The target is an outer membrane beta-barrel protein from Helicobacter enhydrae: MNFERMFCVFLPICLLANPMIETKIDDNKNKESQFEPAKVTSKYYASMDISLTYSQFFNHLFHMHSFNGLNFNIDTGWVLGESQNVLVGIALGGSVGTGGINGMYGLFPAIKVAGRVLEGRLIPYAKIGAGLEHLPFLFRNKQMNAYGVFVEGGLFVDIAKGYGMSLAHRYLFGRMQGLPLNVHNSSLMLGFSFYDFDLSW

The starting design is an 84-residue minibinder: SDEEVEEGIKEFEELIEELKEKGVDVSDLENVEEQIAKLFPEYTPEMVTMLKNMLPLYSSGNPANYSVIAFGMDLFKDKLLELQ

The two are predicted to dock like this:
């Protein structure tokens, strides 16, 4: 197991808990801003992501396959607080990947908590959820399934009115079905995201 | 399945015999990784570590480890194909 991969998940969580970052950067409020983040006009939000992923599967006995692929995510929930800077929602992620002659598929239902900082320019977030992974493959004799609990941490950077880029790390603490083996899956994701804060519900 | 596990064990045993033919002392678990790396320079360090980790599982004689060894052999063959 690699300690560095676990740290990537925790860093965005620390940003969520540190309001001093927002205070330090706020000294330019008097200027007419050229950046226009998405306006929050609803109690609800939705977001969608598509990301390139790099995933490693491993345990203490074996470094297993690495996979490149795509991750898709949709989440929705509530915008909370007087400043409308706290997001709490439910998410469903899906991944597909390939590595050599092998493939992988994954589903990642989760609870998401996020914070809007710097007037919405940054949205650090964290997820906790369940992961279900299927490795249909080409180990002559076996398909492998894995399941477990995952955590994910990420950061969205708003480029224009809720459209932007995200960088995230997901770590699954898992178990292989049918074998007495744990399996860990560390995934790095870089992609495009959209947050919609103009839902009328 | 039991048949797939038996095939994987047979393949692992064949690999062990190949290691012995090249001069690897597979009973010397402290030094087997160095020996394999020296005598099989085409193997990546990950492949050598897989073999080192499977040897004590096999020598234990515990049938519960055989499915793990068979899975390890599938991984090893997959990485061997990537080198070619």
């Amino acid at each position: 197991m690699n300690f560095e991969r676990m740290f990537c998940v925790f860093l965005p969580i620390c940003l969520l808990a540190n309001p001093m970052i927002e205070t330090k950067i706020d000294d330019n409020k008097n200027k007419e801003s050229q950046f226009e983040p998405a306006k929050v006009t609803s109690k609800y939000y939705a977001s969608m992501d598509i990301s390139l992923t790099y995933s490693q599967f491993f345990n203490h006995l074996f470094h297993m396959h690495s996979f490149n692929g795509l991750n898709f995510n949709i989440d929705t929930g509530w915008v909370l607080g007087e400043s409308q800077n706290v997001l709490v929602g439910i998410a469903l992620g899906g991944s597909v990947g390939t590595g050599g002659i092998n493939g992988m598929y994954g589903l990642f239902p989760a609870i998401k908590v996020a914070g809007r900082v710097l007037e919405g320019r940054l949205i650090p977030y964290a997820k906790i959820g369940a992961g279900l992974e299927h490795l249909p493959f080409l180990f002559r004799n076996k398909q492998m399934n894995a399941y477990g609990v995952f955590v994910e941490g990420g950061l969205f950077v708003d480029i224009a009115k809720g459209y932007g880029m995200s960088l995230a790390h997901r770590y699954l603490f898992g178990r292989m079905q049918g074998l007495p083996l744990n399996v860990h899956n560390s995934s790095l994701m870089l992609g495009f995201s959209f947050y919609d804060f103009d839902l009328s519900w | 399945s039991d048949e797939e596990v038996e095939e994987g064990i047979k393949e692992f045993e064949e690999l062990i015999e190949e290691l012995k033919e090249k001069g690897v002392d597979v009973s010397d678990l402290e030094n087997v990784e160095e020996q394999i790396a020296k005598l099989f320079p085409e193997y990546t360090p990950e492949m050598v570590t897989m073999l080192k980790n499977m040897l004590p599982l096999y020598s234990s004689g515990n049938p519960a480890n055989y499915s793990v060894i068979a899975f390890g052999m599938d991984l090893f063959k997959d990485k061997l194909l990537e080198l070619q």

The site combines target strand residues, including F62, H63, M64 and H65, with loop residues such as L61, F139, R140 and L181. The starting binder meets it with helices 3 and 4, and begins as the running best. All structures and outcomes below are computed, and none has been confirmed by experiment. Mutations are always in the binder.

## Candidate 1

Problem: In helix 3, M50 grazes target F62 and H63, N53 packs against target L61 and hydrogen-bonds to its backbone, and L57 brushes L61. Which way does predicted affinity move with M50→G, N53→Y and L57→I?

Solution: Downward, so the starting design stays. No reliable pose emerges. Losing the N53 hydrogen bond or putting glycine in a helix could be responsible, but the effects cannot be separated.

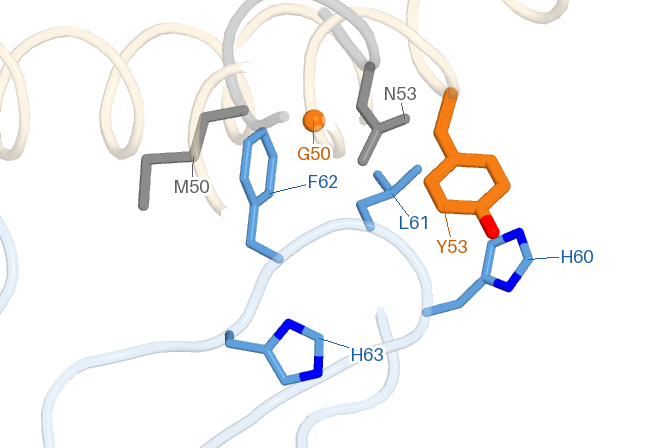
N53→Y and M50→G near target L61, F62 and H63, with old side chains in gray, new ones in orange and target residues in blue. Only one of the repeated predictions is pictured each time, with dashes for its possible hydrogen bonds; some don't hold up in repeat predictions, and the text doesn't count them.

## Candidate 2

Problem: L57 in helix 3 only skims target L61. True or false: with L57→V alone, the binder is predicted to bind less well than the running best.

Solution: False; it is predicted to bind far better, and V57 is carried forward. Valine packs against L61. Binder E4 gains contact with target F139 and R140, and binder S67 with L179, while binder V68 leaves P180. The shorter side chain may let the whole binder settle differently.

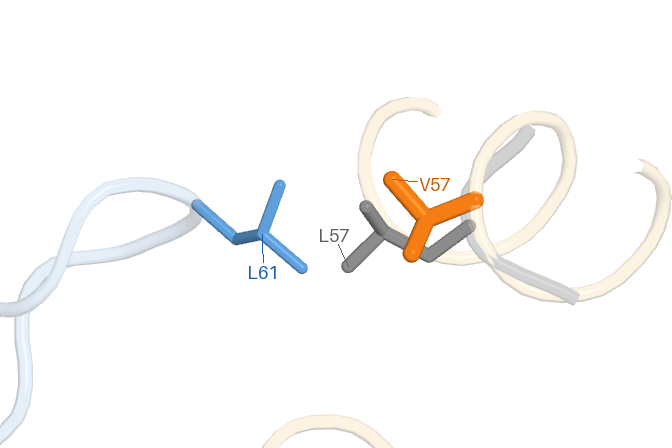
L57→V beside target L61, with the two binders superimposed.

## Candidate 3

Problem: F71 in helix 4 touches target F62, M64, F137, F139, M176 and L181. True or false: the F71→L variant is expected to bind less tightly than the running best.

Solution: False; predicted binding is roughly equal, and the running best is unchanged. Leucine keeps only F62, M64 and F139, which suggests that covering this hydrophobic core is enough and a ring is optional.

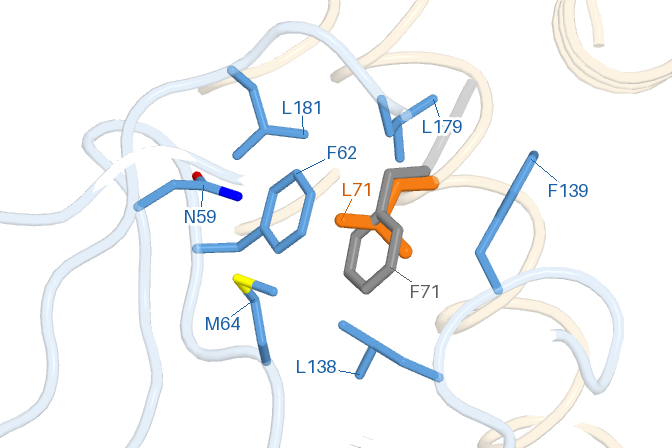
F71→L among target F62, M64, F139 and L181.

## Candidate 4

Problem: In helix 4, S67 rests on target L179 and P180, F71 on the patch around F62, M64 and F139, and L75 on F62 and M64. How do S67→F, F71→L and L75→I affect the computed favourability of binding?

Solution: It goes up, and all three join the running best. F67 reaches target F139, M144, L179 and L181, while L71 holds F62, M64 and F139, and I75 keeps leucine's partners. Binder E7 gains a salt bridge to target R140, although binder D74 loses a hydrogen bond to that residue's backbone. A ring filling the hydrophobic patch is a plausible cause, but S67→F is not tested alone.

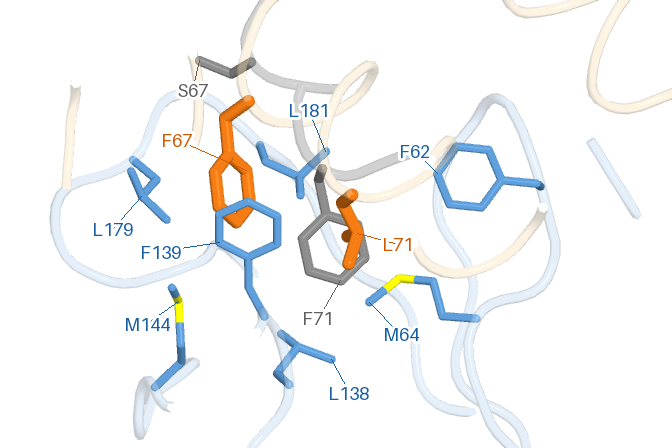
F71→L and S67→F near target F62, F139, M144 and L181.

## Candidate 5

Problem: E7 in helix 1 and D74 in helix 4 form salt bridges with target R140, and D74 also touches F139. F67 lies against target F139, M144, L179 and L181. Should we expect the variant with E7→D, F67→L and D74→E to bind worse than the running best?

Solution: Yes, far worse in the prediction, so it is dropped. E74 preserves the old contacts, but D7 hardly reaches R140 and L67 retains only L179. Both shortened side chains may contribute.

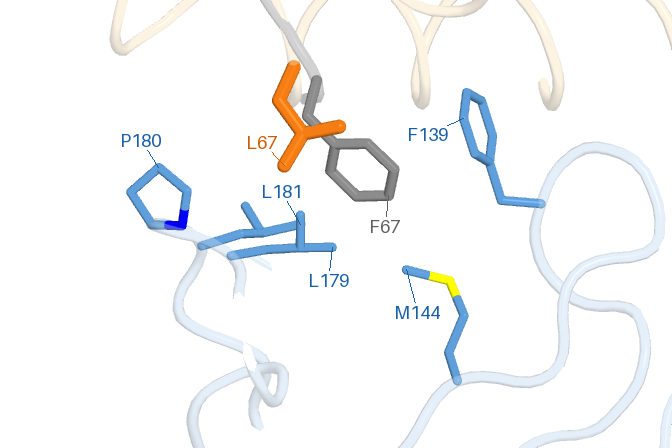
F67→L near target F139, M144, L179 and L181.

## Candidate 6

Problem: E46 in helix 3 brushes target H63. In helix 4, L71 and I75 share target F62 and M64, with L71 also on F139. Where does predicted affinity go with E46→Y, L71→F and I75→L?

Solution: Downward, and the running best stands. Y46 packs on target F62 and hydrogen-bonds to the H63 backbone, F71 adds L138, and L75 keeps the same partners. However, binder E4 and A70 lose target F139. The added bulk may shift the binder off that ring, offsetting the new contacts.

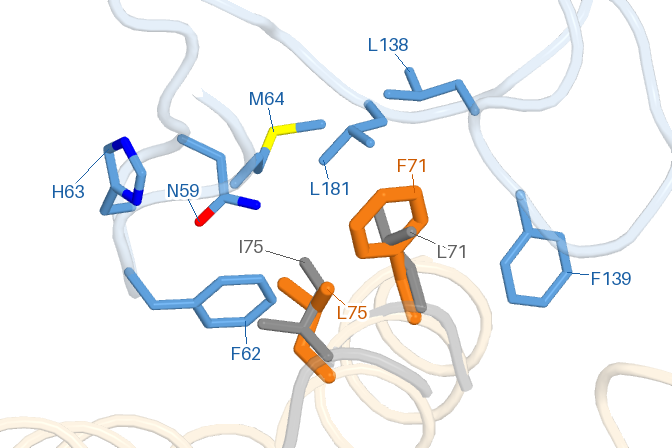
L71→F and I75→L near target F62, M64, L138 and F139.

## Candidate 7

Problem: E4 in helix 1 touches target F139 and forms a salt bridge with K142. In helix 3, M54 sits on target F62 and V57 on L61. True or false: with E4→R, M54→L and V57→A, predicted binding no longer matches that of the running best.

Solution: True; it is predicted to be far weaker, and the candidate is discarded. R4 touches F139 and R140 without the K142 bridge, and binder E7 and E11 lose their bridges to R140. L54 still meets F62, but A57 scarcely reaches L61. Charge repulsion and thinner packing are both plausible causes.

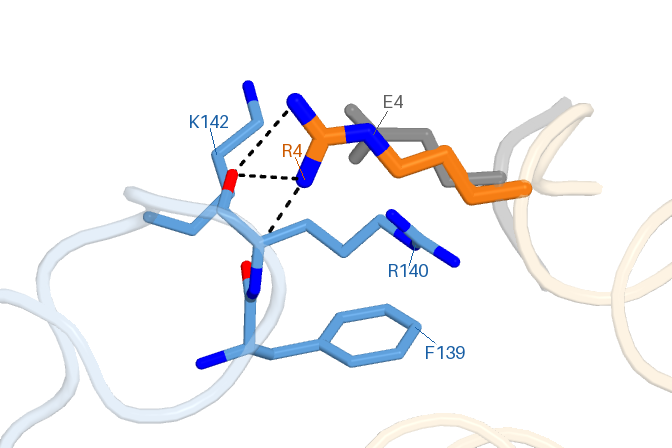
E4→R near target F139, R140 and K142.

## Candidate 8

Problem: E46 in helix 3 grazes target H63. In helix 4, A70 packs against target F139 and G72 lightly touches F62. True or false: the variant with E46→Y, A70→G and G72→F is predicted to bind less tightly than the running best.

Solution: True, by a wide margin, so none is kept. There is no trustworthy pose to inspect. Glycine removes the methyl group that meets F139, and a ring at 72 may not fit, but both explanations are conjecture.

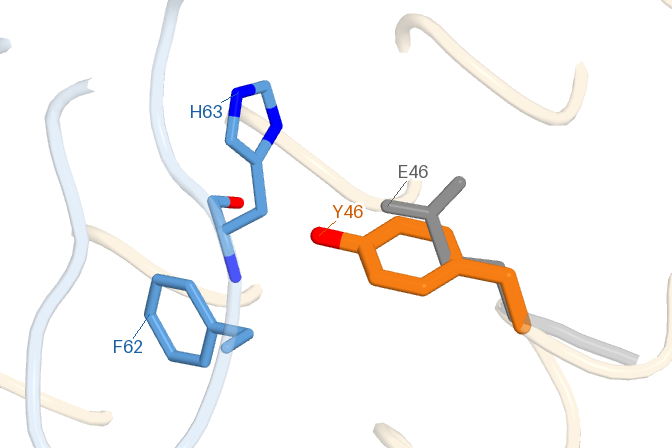
E46→Y near target F62 and H63, with the designs superimposed.

## Candidate 9

Problem: In helix 1, G8 skims target R140 and E11 forms a salt bridge with it. M54 in helix 3 rests on target F62. What happens to the modelled favourability of binding with G8→E, E11→Y and M54→F?

Solution: It falls sharply, and the running best stays. The binder cannot be placed with confidence. Tyrosine cannot replace the charge of E11, and either of the other larger side chains might crowd the interface.

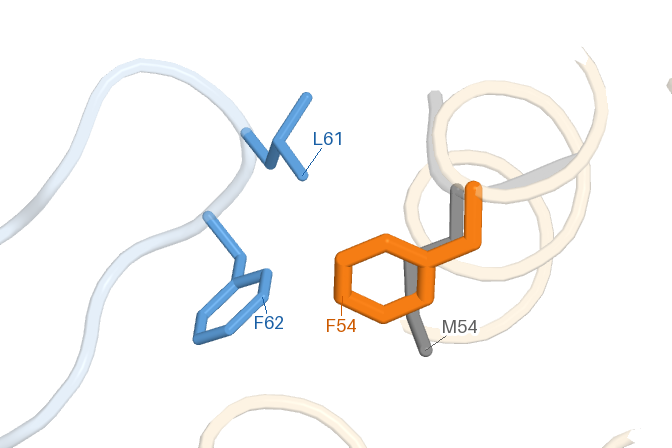
M54→F near target L61 and F62, with the designs superimposed.

## Candidate 10

Problem: F67 in helix 4 covers target F139, M144, L179 and L181. In deciding what to keep, should we expect F67→E to bind worse than the running best?

Solution: Yes, it is predicted to bind far worse, so F67 stays. Glutamate touches only L179, and binder E7 loses its bridge to target R140. New hydrogen bonds from binder E46 and K79 to target H63 do not compensate. This lone mutation shows that position 67 matters, probably because a charged side chain cannot cover the patch as a large nonpolar one does.

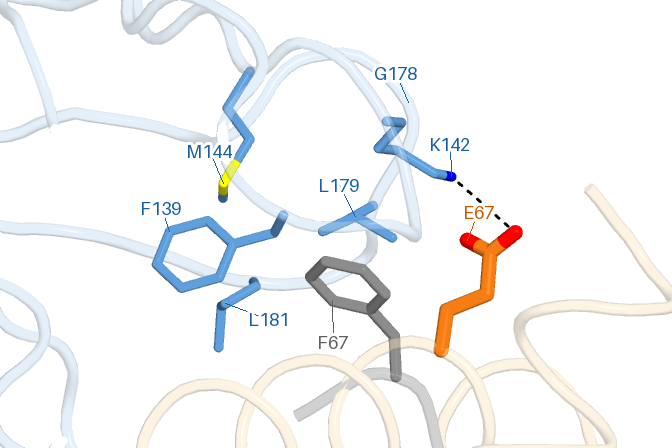
F67→E near target F139, M144, L179 and L181.

## Candidate 11

Problem: G72 in helix 4 makes only glancing contact with target F62. In which direction does G72→M move predicted affinity?

Solution: Steeply downward, and glycine is retained. No dependable pose is found. There is probably too little room here for a large side chain, which would also fit the result for the candidate carrying G72→F.

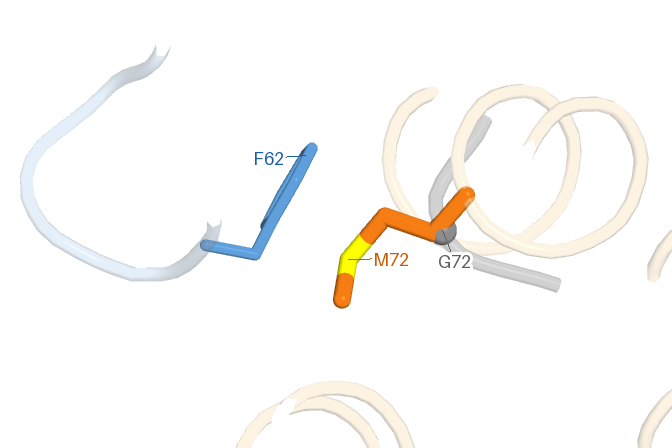
G72→M beside target F62.

## Candidate 12

Problem: In helix 3, E46 brushes target H63 and M50 packs against F62. A70 in helix 4 meets target F139. True or false: with E46→I, M50→Y and A70→T, the binder is expected to bind less well than the running best.

Solution: True; predicted binding is much poorer, and the candidate is set aside. Its pose is too uncertain to assign a cause. A rigid tyrosine or a branched threonine may fit badly against the target's aromatic rings.

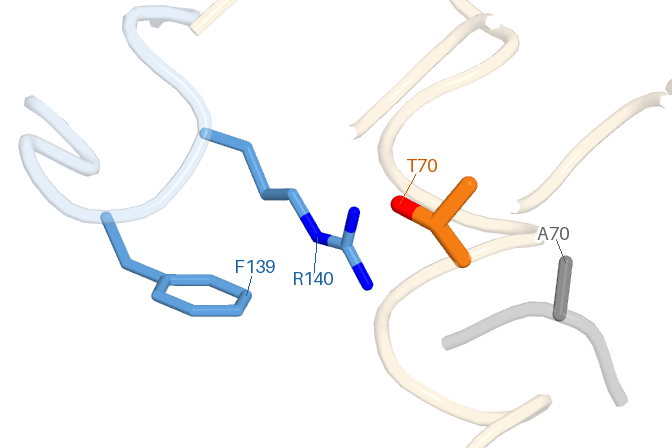
A70→T near target F139 and R140.

## Candidate 13

Problem: E4 in helix 1 pairs with target K142, and D74 in helix 4 with R140; both also touch F139. E46 in helix 3 grazes target H63. True or false: E4→K, E46→K and D74→N together give looser predicted binding than the running best.

Solution: True, far looser, so nothing changes. No convincing pose forms. Removing acids and adding lysines probably suits the positively charged target loop poorly, though no single mutation can be blamed.

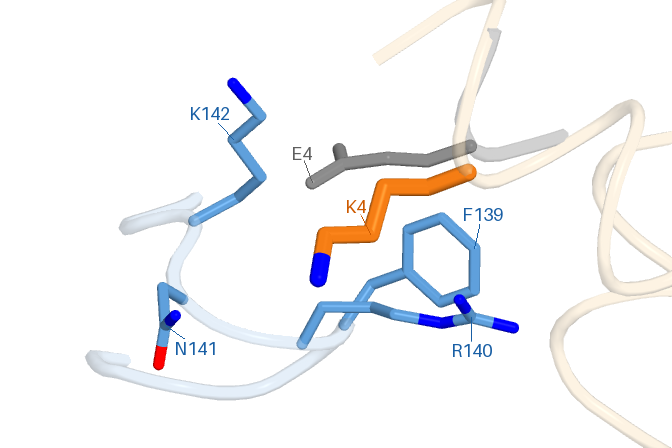
E4→K near target F139, R140 and K142, with the designs superimposed.

## Candidate 14

Problem: E4 in helix 1 contacts target F139 and K142, V57 in helix 3 meets L61, and L71 in helix 4 covers F62, M64 and F139. How is the computed favourability of binding affected by E4→V, V57→I and L71→N?

Solution: It drops greatly, and the running best holds. The binder's placement is unresolved. Valine cannot form a salt bridge, isoleucine adds bulk, and asparagine brings a polar group to a hydrophobic patch; any of these could contribute.

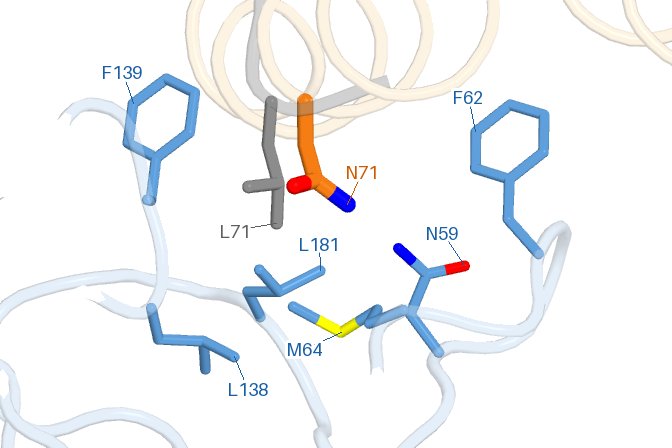
L71→N among target F62, M64 and F139.

## Candidate 15

Problem: S1, at the binder's flexible start, grazes target K142. M73 and D78 in helix 4 have no consistent target contact in the running best. Should the variant with S1→G, M73→A and D78→E be expected to bind worse?

Solution: No, it is predicted to bind better, and all three are kept. G1 and A73 make no lasting contact, and E78 just reaches target H65. Binder I75 gains packing on H65, and binder K77 no longer sits close to the like charge of target R140. These indirect shifts may help, but the mutated residues' own contacts do not explain the gain.

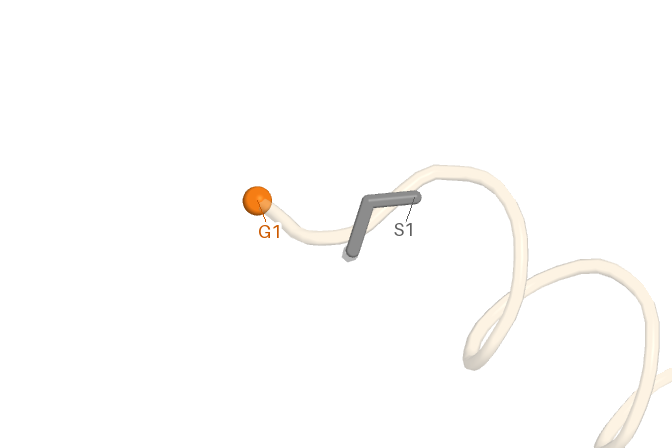
S1→G with the two binders superimposed and no target residue near enough to draw.

## What the target wants

The best design overall is candidate 15: GDEEVEEGIKEFEELIEELKEKGVDVSDLENVEEQIAKLFPEYTPEMVTMLKNMLPVYSSGNPANYFVIALGADIFKEKLLELQ

It carries S1→G, L57→V, S67→F, F71→L, M73→A, L75→I and D78→E. It is predicted to bind far better than the starting design, with a confidently modelled interface.

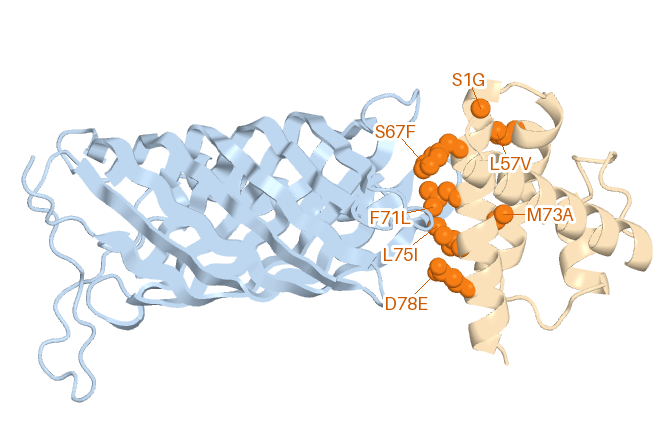
The final complex, with the target in pale blue, the binder in pale orange and side chains that differ from the start as orange spheres.

The predictions favor a hydrophobic face on helix 4. Binder position 67 suits a large aromatic side chain spanning target F139, M144, L179 and L181. Position 71 covers target F62, M64 and F139, and leucine and phenylalanine do about equally well when compared directly. Binder V68, A70 and I75 complete this face. On helix 3, valine is favored over leucine at 57 against target L61, while binder N53 hydrogen-bonds to the L61 backbone and M50 and M54 pack on target F62.

At the edge, the predictions favor acids: binder D2 and E4 facing target K142, and E7, E11 and D74 facing target R140. The evidence for these comes from modelled contacts and combined mutations, so their individual importance is uncertain.

The clearest changes to avoid are glutamate at 67 and a bulky side chain at 72. Less directly, the predictions also disfavor positive charge at 4, a polar residue at 71, and aromatic rings at 46, 50, 53 or 54.